Client: The target is a LytTR family DNA-binding domain-containing protein from Lacihabitans.

Target sequence: MKQPKILLETQPEMIRHLRADSNYTILFLTDGKRLISGYSLNVFQKLFDDQEFLRINRSNIVHKTFIAEIKLSKSVDSIRLLNNTEIQIPRRRRVEVLEAFSNY

Starting nanobody, numbered sequentially: EVQLVESGGGLVQAGGSLRLSCAASGSTVSDRAAGWYRQAPGKQRVVVASITSSGVADYSNSVKGRFTISRDNAKNTVYLQMNSLKPEDTAVYYCWLKDKNGKKYWGQGTQVTVSS

Co-folded model of the target and the binder:
């Protein structure tokens, strides 16, 4: 499998969050930059260390170190990143996401 | 076993500064993810600053530009420099550290109180 060119020039730890957008992936960096890759989110998921990155839903991967809190309610569960980005957690993924974050 | 001891909290006037320290034993800090979270009375814990294993730092918007996370490998200590403190920064501050297996540890916390 070819590695995305973007990872030759960008350390994964600079990536706060990745979002699938149509046929490409947007990488949101900690310095505020956005980078765009033609590779799917699944490609990045296979390349990334799952101790450092977590797939939240079909469209989002986050760097676990940059999660600020997990919000749980009767109707909607979400994570909030340090930059206030909120990402919904599908109900079926609730336990897995909590376990990946809540060993604190 | 990994143990973390926070210190450096206290009472400070708004606009003042404090430096929190988190001394680690049983693990190095040099190649481990670490961070600081805080908990105000009646509120959930929230992470305010994190640093990755390679040294990349990130901050909540409420503290960015005012707080700085760092580590001193020689002293095996993680720091949180807090400048321009505001009453809403009042909370118990805890450091956390991941060990080599990804398990998180935290200390007993240190109280920070910012008076107006």
């Amino acid at each position: 499998m070819k590695q995305p060119k973007i990872l030759l020039e960008t350390q994964p730890e600079m990536i706060r969050h990745l979002r699938a957008d149509s046929n490409y992936t947007i990488l949101f960096l900690t310095d505020g930059k956005r980078l765009i890759s033609g590779y799917s989110l699944n490609v990045f998921q296979k390349l990334f260390d799952d101790q450092e990155f977590l797939r939240i839903n079909r469209s989002n991967i986050v760097h676990k170190t940059f999660i600020a809190e997990i919000k749980l309610s009767k109707s909607v569960d979400s994570i909030r990143l340090l930059n206030n980005t909120e990402i919904q957690i599908p109900r079926r993924r609730r336990v897995e996401v909590l376990e990946a974050f809540s060993n604190y | 076993e990994v143990q973390l001891v926070e210190s450096g909290g206290g009472l400070v006037q708004a606009g003042g500064s404090l430096r929190l320290s988190c001394a680690a034993s049983g693990s190095t800090v040099s190649d481990r993810a670490a961070g600081w979270y805080r908990q105000a009375p009646g509120k959930q814990r929230v992470v305010v600053a994190s640093i990755t294993s390679s040294g990349v730092a990130d901050y909540s918007n409420s503290v960015k530009g005012r707080f700085t996370i760092s580590r001193d490998n020689a002293k095996n200590t993680v720091y949180l420099q807090m400048n321009s403190l505001k009453p809403e920064d009042t909370a118990v501050y805890y450091c956390w550290l991941k060990d080599k297996n990804g398990k998180k540890y935290w200390g007993q916390g240190t109280q920070v109180t910012v008076s107006s």

Consultant: The structures and binding effects here are all computed, not measured.

Client: Predict the consequence of Ile51Leu/Ser53Pro for target engagement.

Consultant: Probably no change, so the start remains the working design. In the binder's CDR2, position 51 only grazes target Thr65 with either side chain. Proline at 53 replaces serine's hydrogen bond to target Glu13 with packing, suggesting that this bond is dispensable.

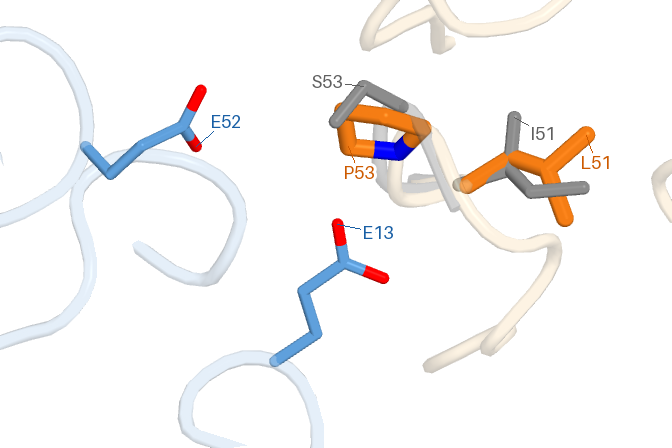
Ile51Leu/Ser53Pro near target Glu13 and Glu52, with old side chains gray, new ones orange and target residues blue. These views use one predicted model apiece and draw its polar contacts as dashes; the text follows the consensus of the predictions, so the two can differ.

Client: Does Thr52Tyr/Gly102Gln make the nanobody bind better?

Consultant: No, predicted binding is far worse. Binder Thr52, in CDR2, nestles against target Glu13, Thr65 and Phe66, while Gly102 in CDR3 skims target Gln51 and Asn103. The mutant has no reliable placement. A tyrosine ring may overfill threonine's space, but either substitution could be responsible.

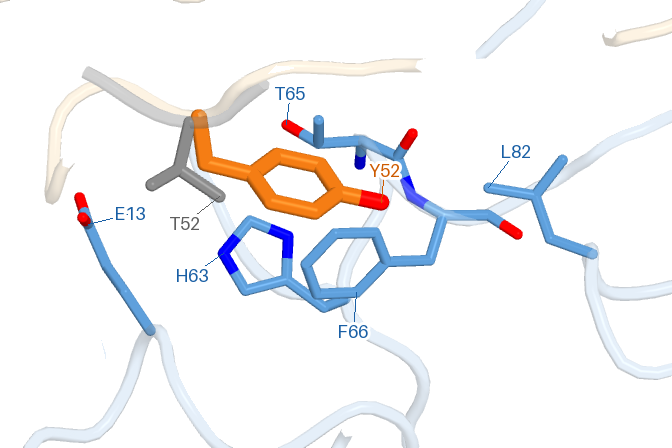
Thr52Tyr laid onto the earlier pose, near target Glu13, Thr65 and Phe66.

Client: If Ala33Pro/Thr52Arg were the only difference from the working design, would binding remain the same?

Consultant: No, it is expected to decrease, and the binding position becomes uncertain. Long, charged arginine may fit poorly where binder Thr52 packs. Proline could also distort CDR1, where Ala33 lightly touches target Thr65.

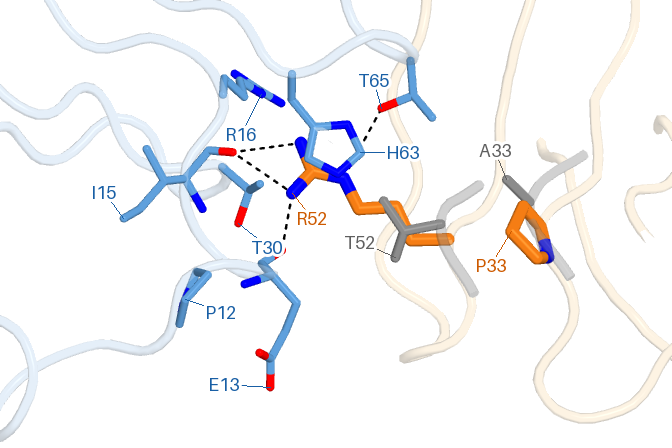
Ala33Pro/Thr52Arg near target Glu13, Arg16 and Thr65.

Client: Would Asn101Thr/Lys103Arg help or hurt the interaction?

Consultant: Neither, really, in the prediction. Both lie in the binder's CDR3. Position 101 loses a faint contact with target Gln51, and 103 gains an equally faint one with target Asn103.

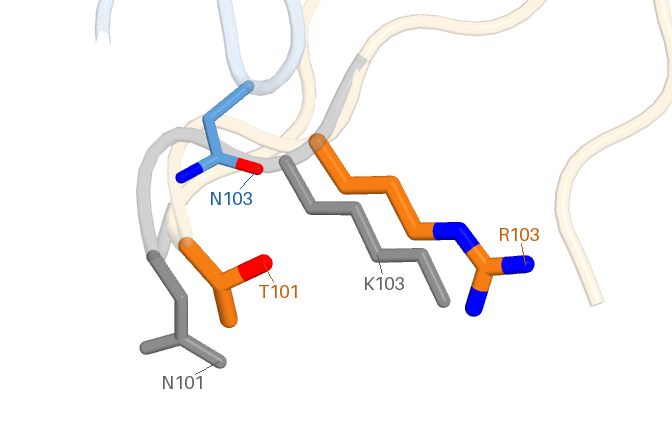
Asn101Thr/Lys103Arg near target Asn103.

Client: What does Asn101Ser do to engagement?

Consultant: Probably nothing. The shorter serine has no lasting contact with the target, so binder Asn101's brush with target Gln51 appears to contribute little.

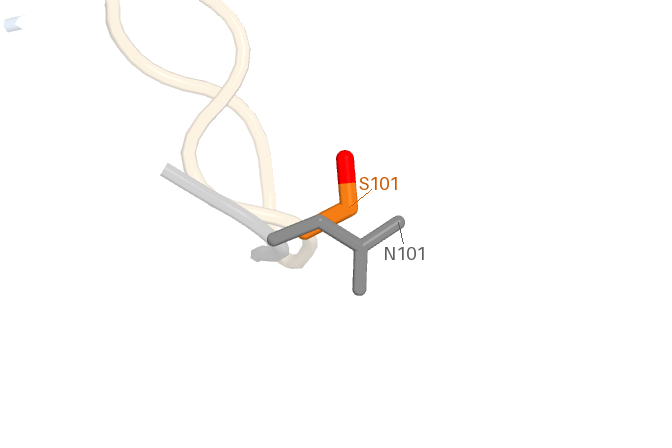
Asn101Ser, with no target residue close enough to draw.

Client: Does Gly55Ser/Asp58Glu improve binding?

Consultant: No, computed binding falls sharply, with no dependable pose. In CDR2, binder Asp58 forms a salt bridge with target Arg16 and packs against Phe66 and Leu82. Glutamate keeps the charge but may reach too far. Binder Gly55 makes no steady contact, yet its flexibility could be needed for the loop's turn.

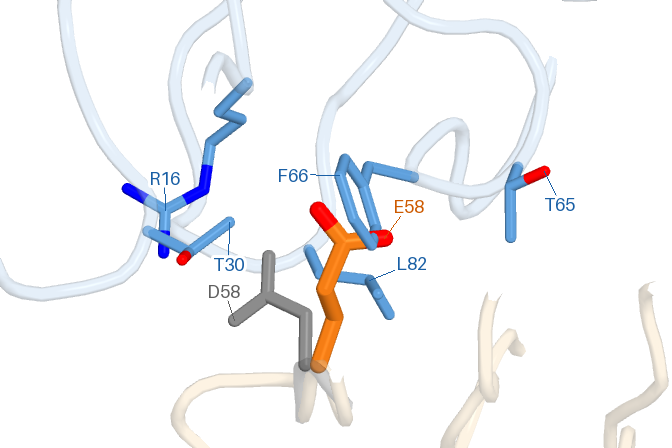
Asp58Glu laid onto the earlier pose, near target Arg16, Phe66 and Leu82.

Client: With Asn101Lys alone, would binding stay the same?

Consultant: Yes, it is predicted to stay about level. Lysine grazes target Gln51 just as asparagine does. Binder Lys98 gains a hydrogen bond to that residue's backbone, without evident benefit.

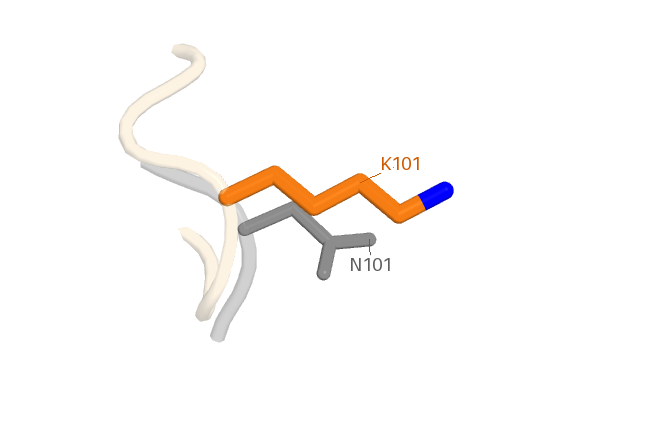
Asn101Lys, with no target residue within drawing range.

Client: Would Ala33Tyr/Asp58Ile help or hurt?

Consultant: Hurt, and badly, by prediction. No trustworthy pose emerges. Isoleucine cannot make binder Asp58's salt bridge to target Arg16, and tyrosine at 33 may crowd target Thr65. Their effects cannot be separated.

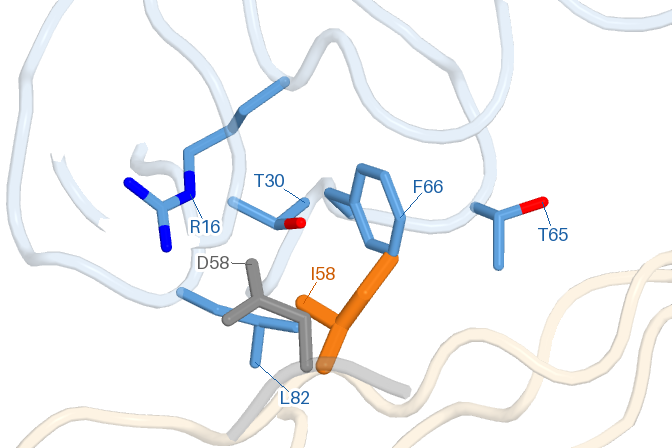
Asp58Ile laid onto the earlier pose, near target Arg16, Phe66 and Leu82.

Client: Predict the effect of Val56Arg on engagement.

Consultant: Probably much weaker engagement. Binder Val56, in CDR2, rests against target Glu13 and Met14. Arginine might seem a good partner for the glutamate, but the mutant cannot be placed with confidence. I infer that this spot suits a compact, nonpolar side chain.

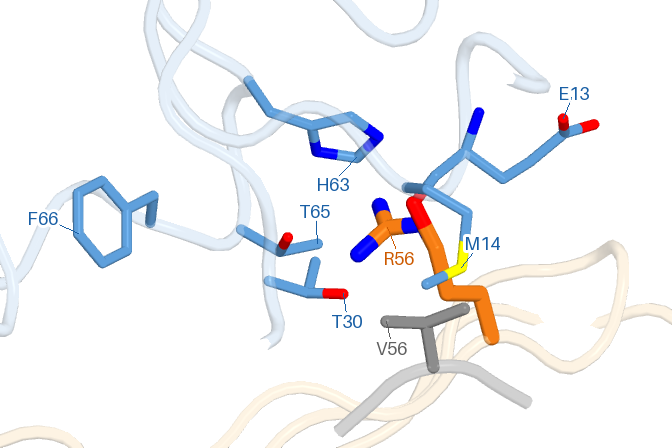
Val56Arg near target Glu13 and Met14.

Client: Does Lys103Ile strengthen binding?

Consultant: No, modelled binding stays about the same. Binder Lys103 has no steady partner, and isoleucine only just reaches target Asn103, so its nonpolar surface probably finds little to bury against.

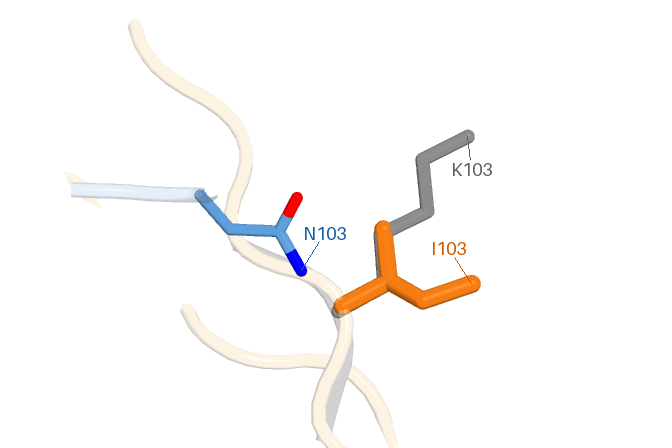
Lys103Ile near target Asn103.

Client: If Ser54Gly/Lys104Tyr were the only difference, would binding be unchanged?

Consultant: No, it is predicted to increase, and this mutant becomes the working design. In CDR2, glycine at 54 gives up serine's side-chain hydrogen bond and packing with target Glu13 but keeps the backbone hydrogen bond. In CDR3, binder Lys104 lies against the target's own Tyr104, whereas the new tyrosine packs against target Phe101. Binder Lys98 also gains a hydrogen bond to the backbone of target Gln51. Aromatic packing is a plausible source of the gain, though neither substitution is seen alone.

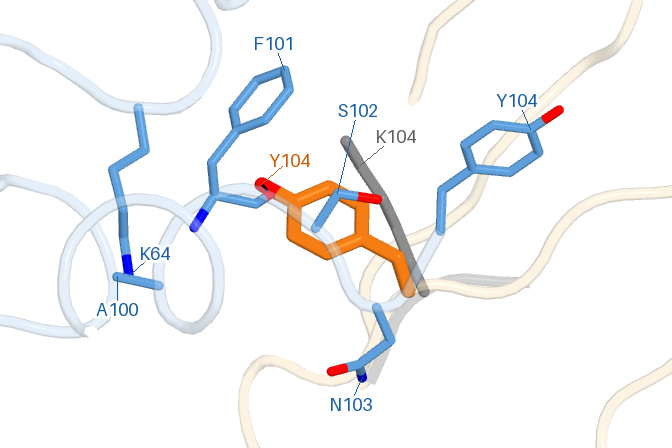
Lys104Tyr near target Phe101, Ser102, Asn103 and Tyr104.

Client: On that background, would Asn101Ser help or hurt?

Consultant: Neither is expected. Both side chains make only glancing contact with target Gln51, again suggesting that binder position 101 is peripheral.

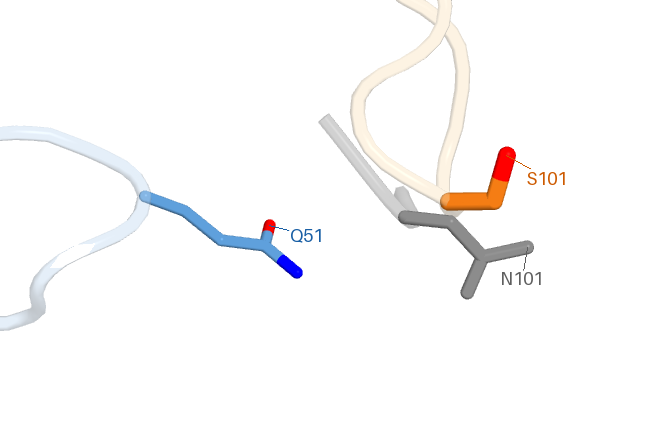
Asn101Ser near target Gln51.

Client: What consequence does Tyr59His have for engagement?

Consultant: Probably none. Either ring at this CDR2 position just skims target Leu82. Binder Asn61 gains hydrogen bonds to the backbone of target Leu82 and Asn83 and packs against the latter, but these bring no predicted advantage, so Tyr59 stays.

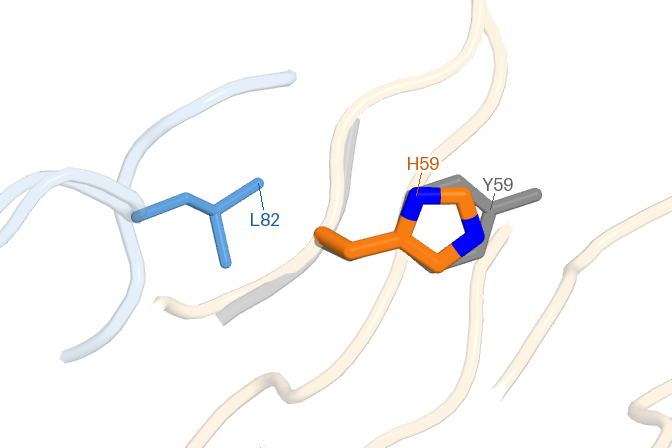
Tyr59His near target Leu82.

Client: Does Lys98Arg make it bind better?

Consultant: Yes, predicted binding goes up, and the substitution joins the working design. Binder Lys98, in CDR3, hydrogen-bonds to the backbone of target Gln51 and sits near the like-charged target Lys64. Arginine remains near that lysine but now packs against it, forms a salt bridge with target Glu52 and hydrogen-bonds to Thr65. Meanwhile, the backbone of binder Gly102 bonds to target Gln51. Arginine's broad guanidinium group can serve several partners at once, which likely explains the gain.

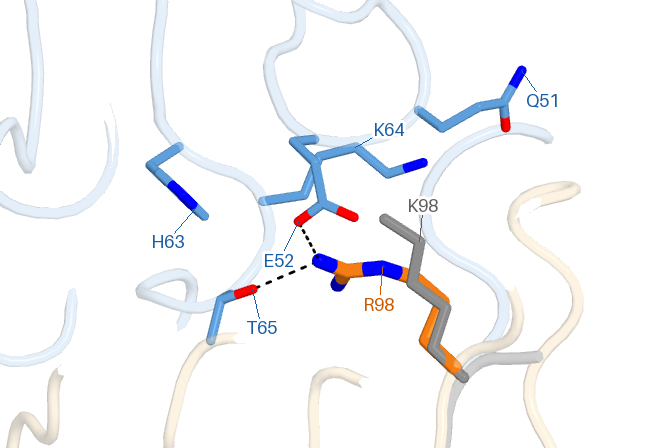
Lys98Arg near target Gln51, Glu52, Lys64 and Thr65.

Client: Would binding hold steady with Thr52Ile/Val56Asn?

Consultant: No, it is expected to drop steeply, and the pose becomes unreliable. In the working design, binder Thr52 hydrogen-bonds to target Glu13 as well as packing there, and isoleucine lacks the hydroxyl for that. Asparagine puts a polar amide where binder Val56 meets target Met14. Either could be costly.

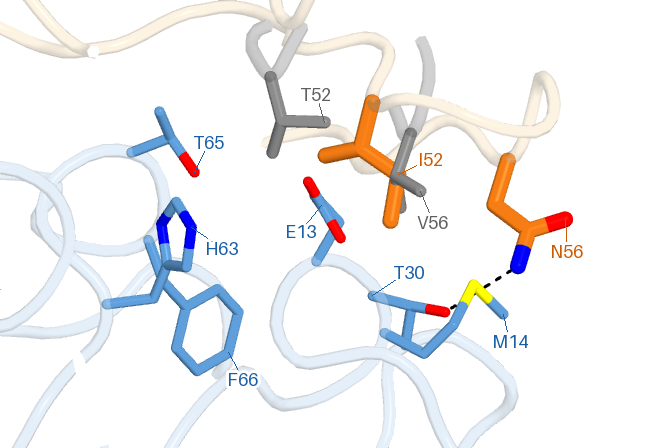
Thr52Ile/Val56Asn near target Glu13, Met14, Thr65 and Phe66.

Client: Would Ser53Arg help or hurt?

Consultant: Neither, according to the prediction, so serine stays. Binder Ser53 by now hardly touches target Glu13. Arginine forms salt bridges with target Asp49 and Glu52, packing against the latter, while the binder's own Lys64 comes near the like-charged target Arg16. The contacts leave it unclear why the new bridges bring no gain.

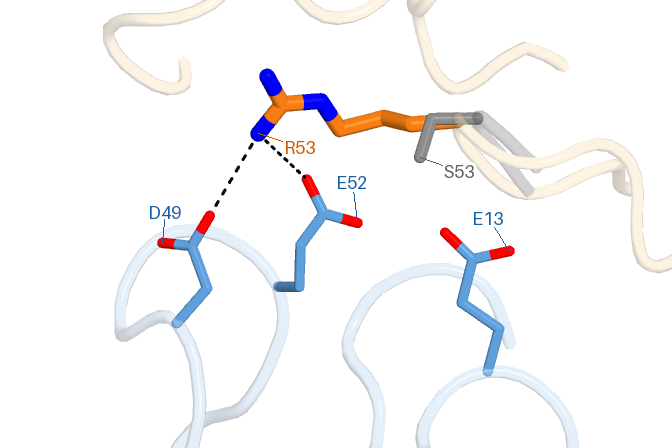
Ser53Arg near target Glu13, Asp49 and Glu52.

Client: Predict the consequence of Arg98Asp/Tyr104Asn.

Consultant: Probably far weaker engagement. Aspartate at binder 98 forms a salt bridge with target Lys64 but faces the like charge of Glu52. Asparagine at binder 104 hydrogen-bonds to that same lysine, giving up tyrosine's packing against target Phe101, Ser102 and Asn103. Binder Ala33 and Val46 gain contacts with target Glu52 and Glu69, respectively. However, binder Thr52 and Gly54 lose their hydrogen bonds to target Glu13, and Thr52 leaves Phe66, suggesting that the whole nanobody shifts.

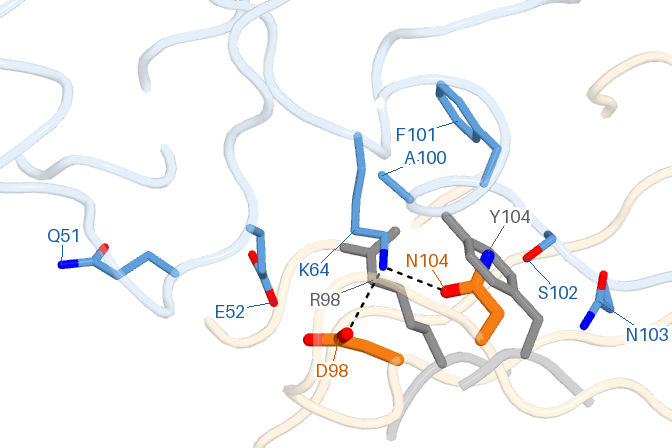
Arg98Asp/Tyr104Asn near target Glu52, Lys64 and Phe101.

Client: Which design is best overall?

Consultant: The one carrying Ser54Gly/Lys98Arg/Lys104Tyr. It is predicted to bind far better than the start, with moderate confidence in its interface.

Final sequence: EVQLVESGGGLVQAGGSLRLSCAASGSTVSDRAAGWYRQAPGKQRVVVASITSGGVADYSNSVKGRFTISRDNAKNTVYLQMNSLKPEDTAVYYCWLRDKNGKYYWGQGTQVTVSS

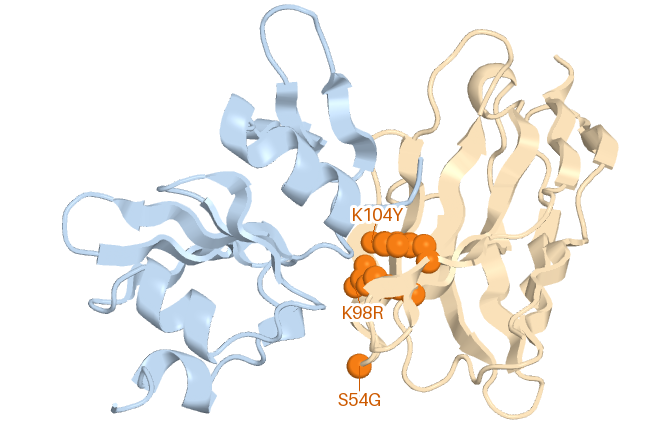
The final complex, with the target pale blue, the binder pale orange and side chains that differ from the start as orange spheres.

Client: What does this target want from a binder?

Consultant: The predictions favor compact CDR2 side chains: threonine at 52 against target Glu13, Thr65 and Phe66, valine at 56 against Met14, and aspartate at 58 paired with Arg16. The backbone at binder 54 bonds to target Glu13, and glycine suffices there. Binder Ser50 bonds to the backbone of target Thr65, and framework Val47 pairs backbones with target Ala68, though neither is varied.

In CDR3, they favor arginine at 98 to reach target Glu52 and Thr65, and tyrosine at 104 against target Phe101, the latter introduced only alongside Ser54Gly. Binder positions 51, 53, 59, 101 and 103 tolerate the substitutions tried, without predicted gain.

They argue against arginine at binder 56, and against combining an acid at 98 with loss of the ring at 104. Every mutant altering binder Thr52 or Asp58 also fares worse, always with a second substitution, so both are best left in place.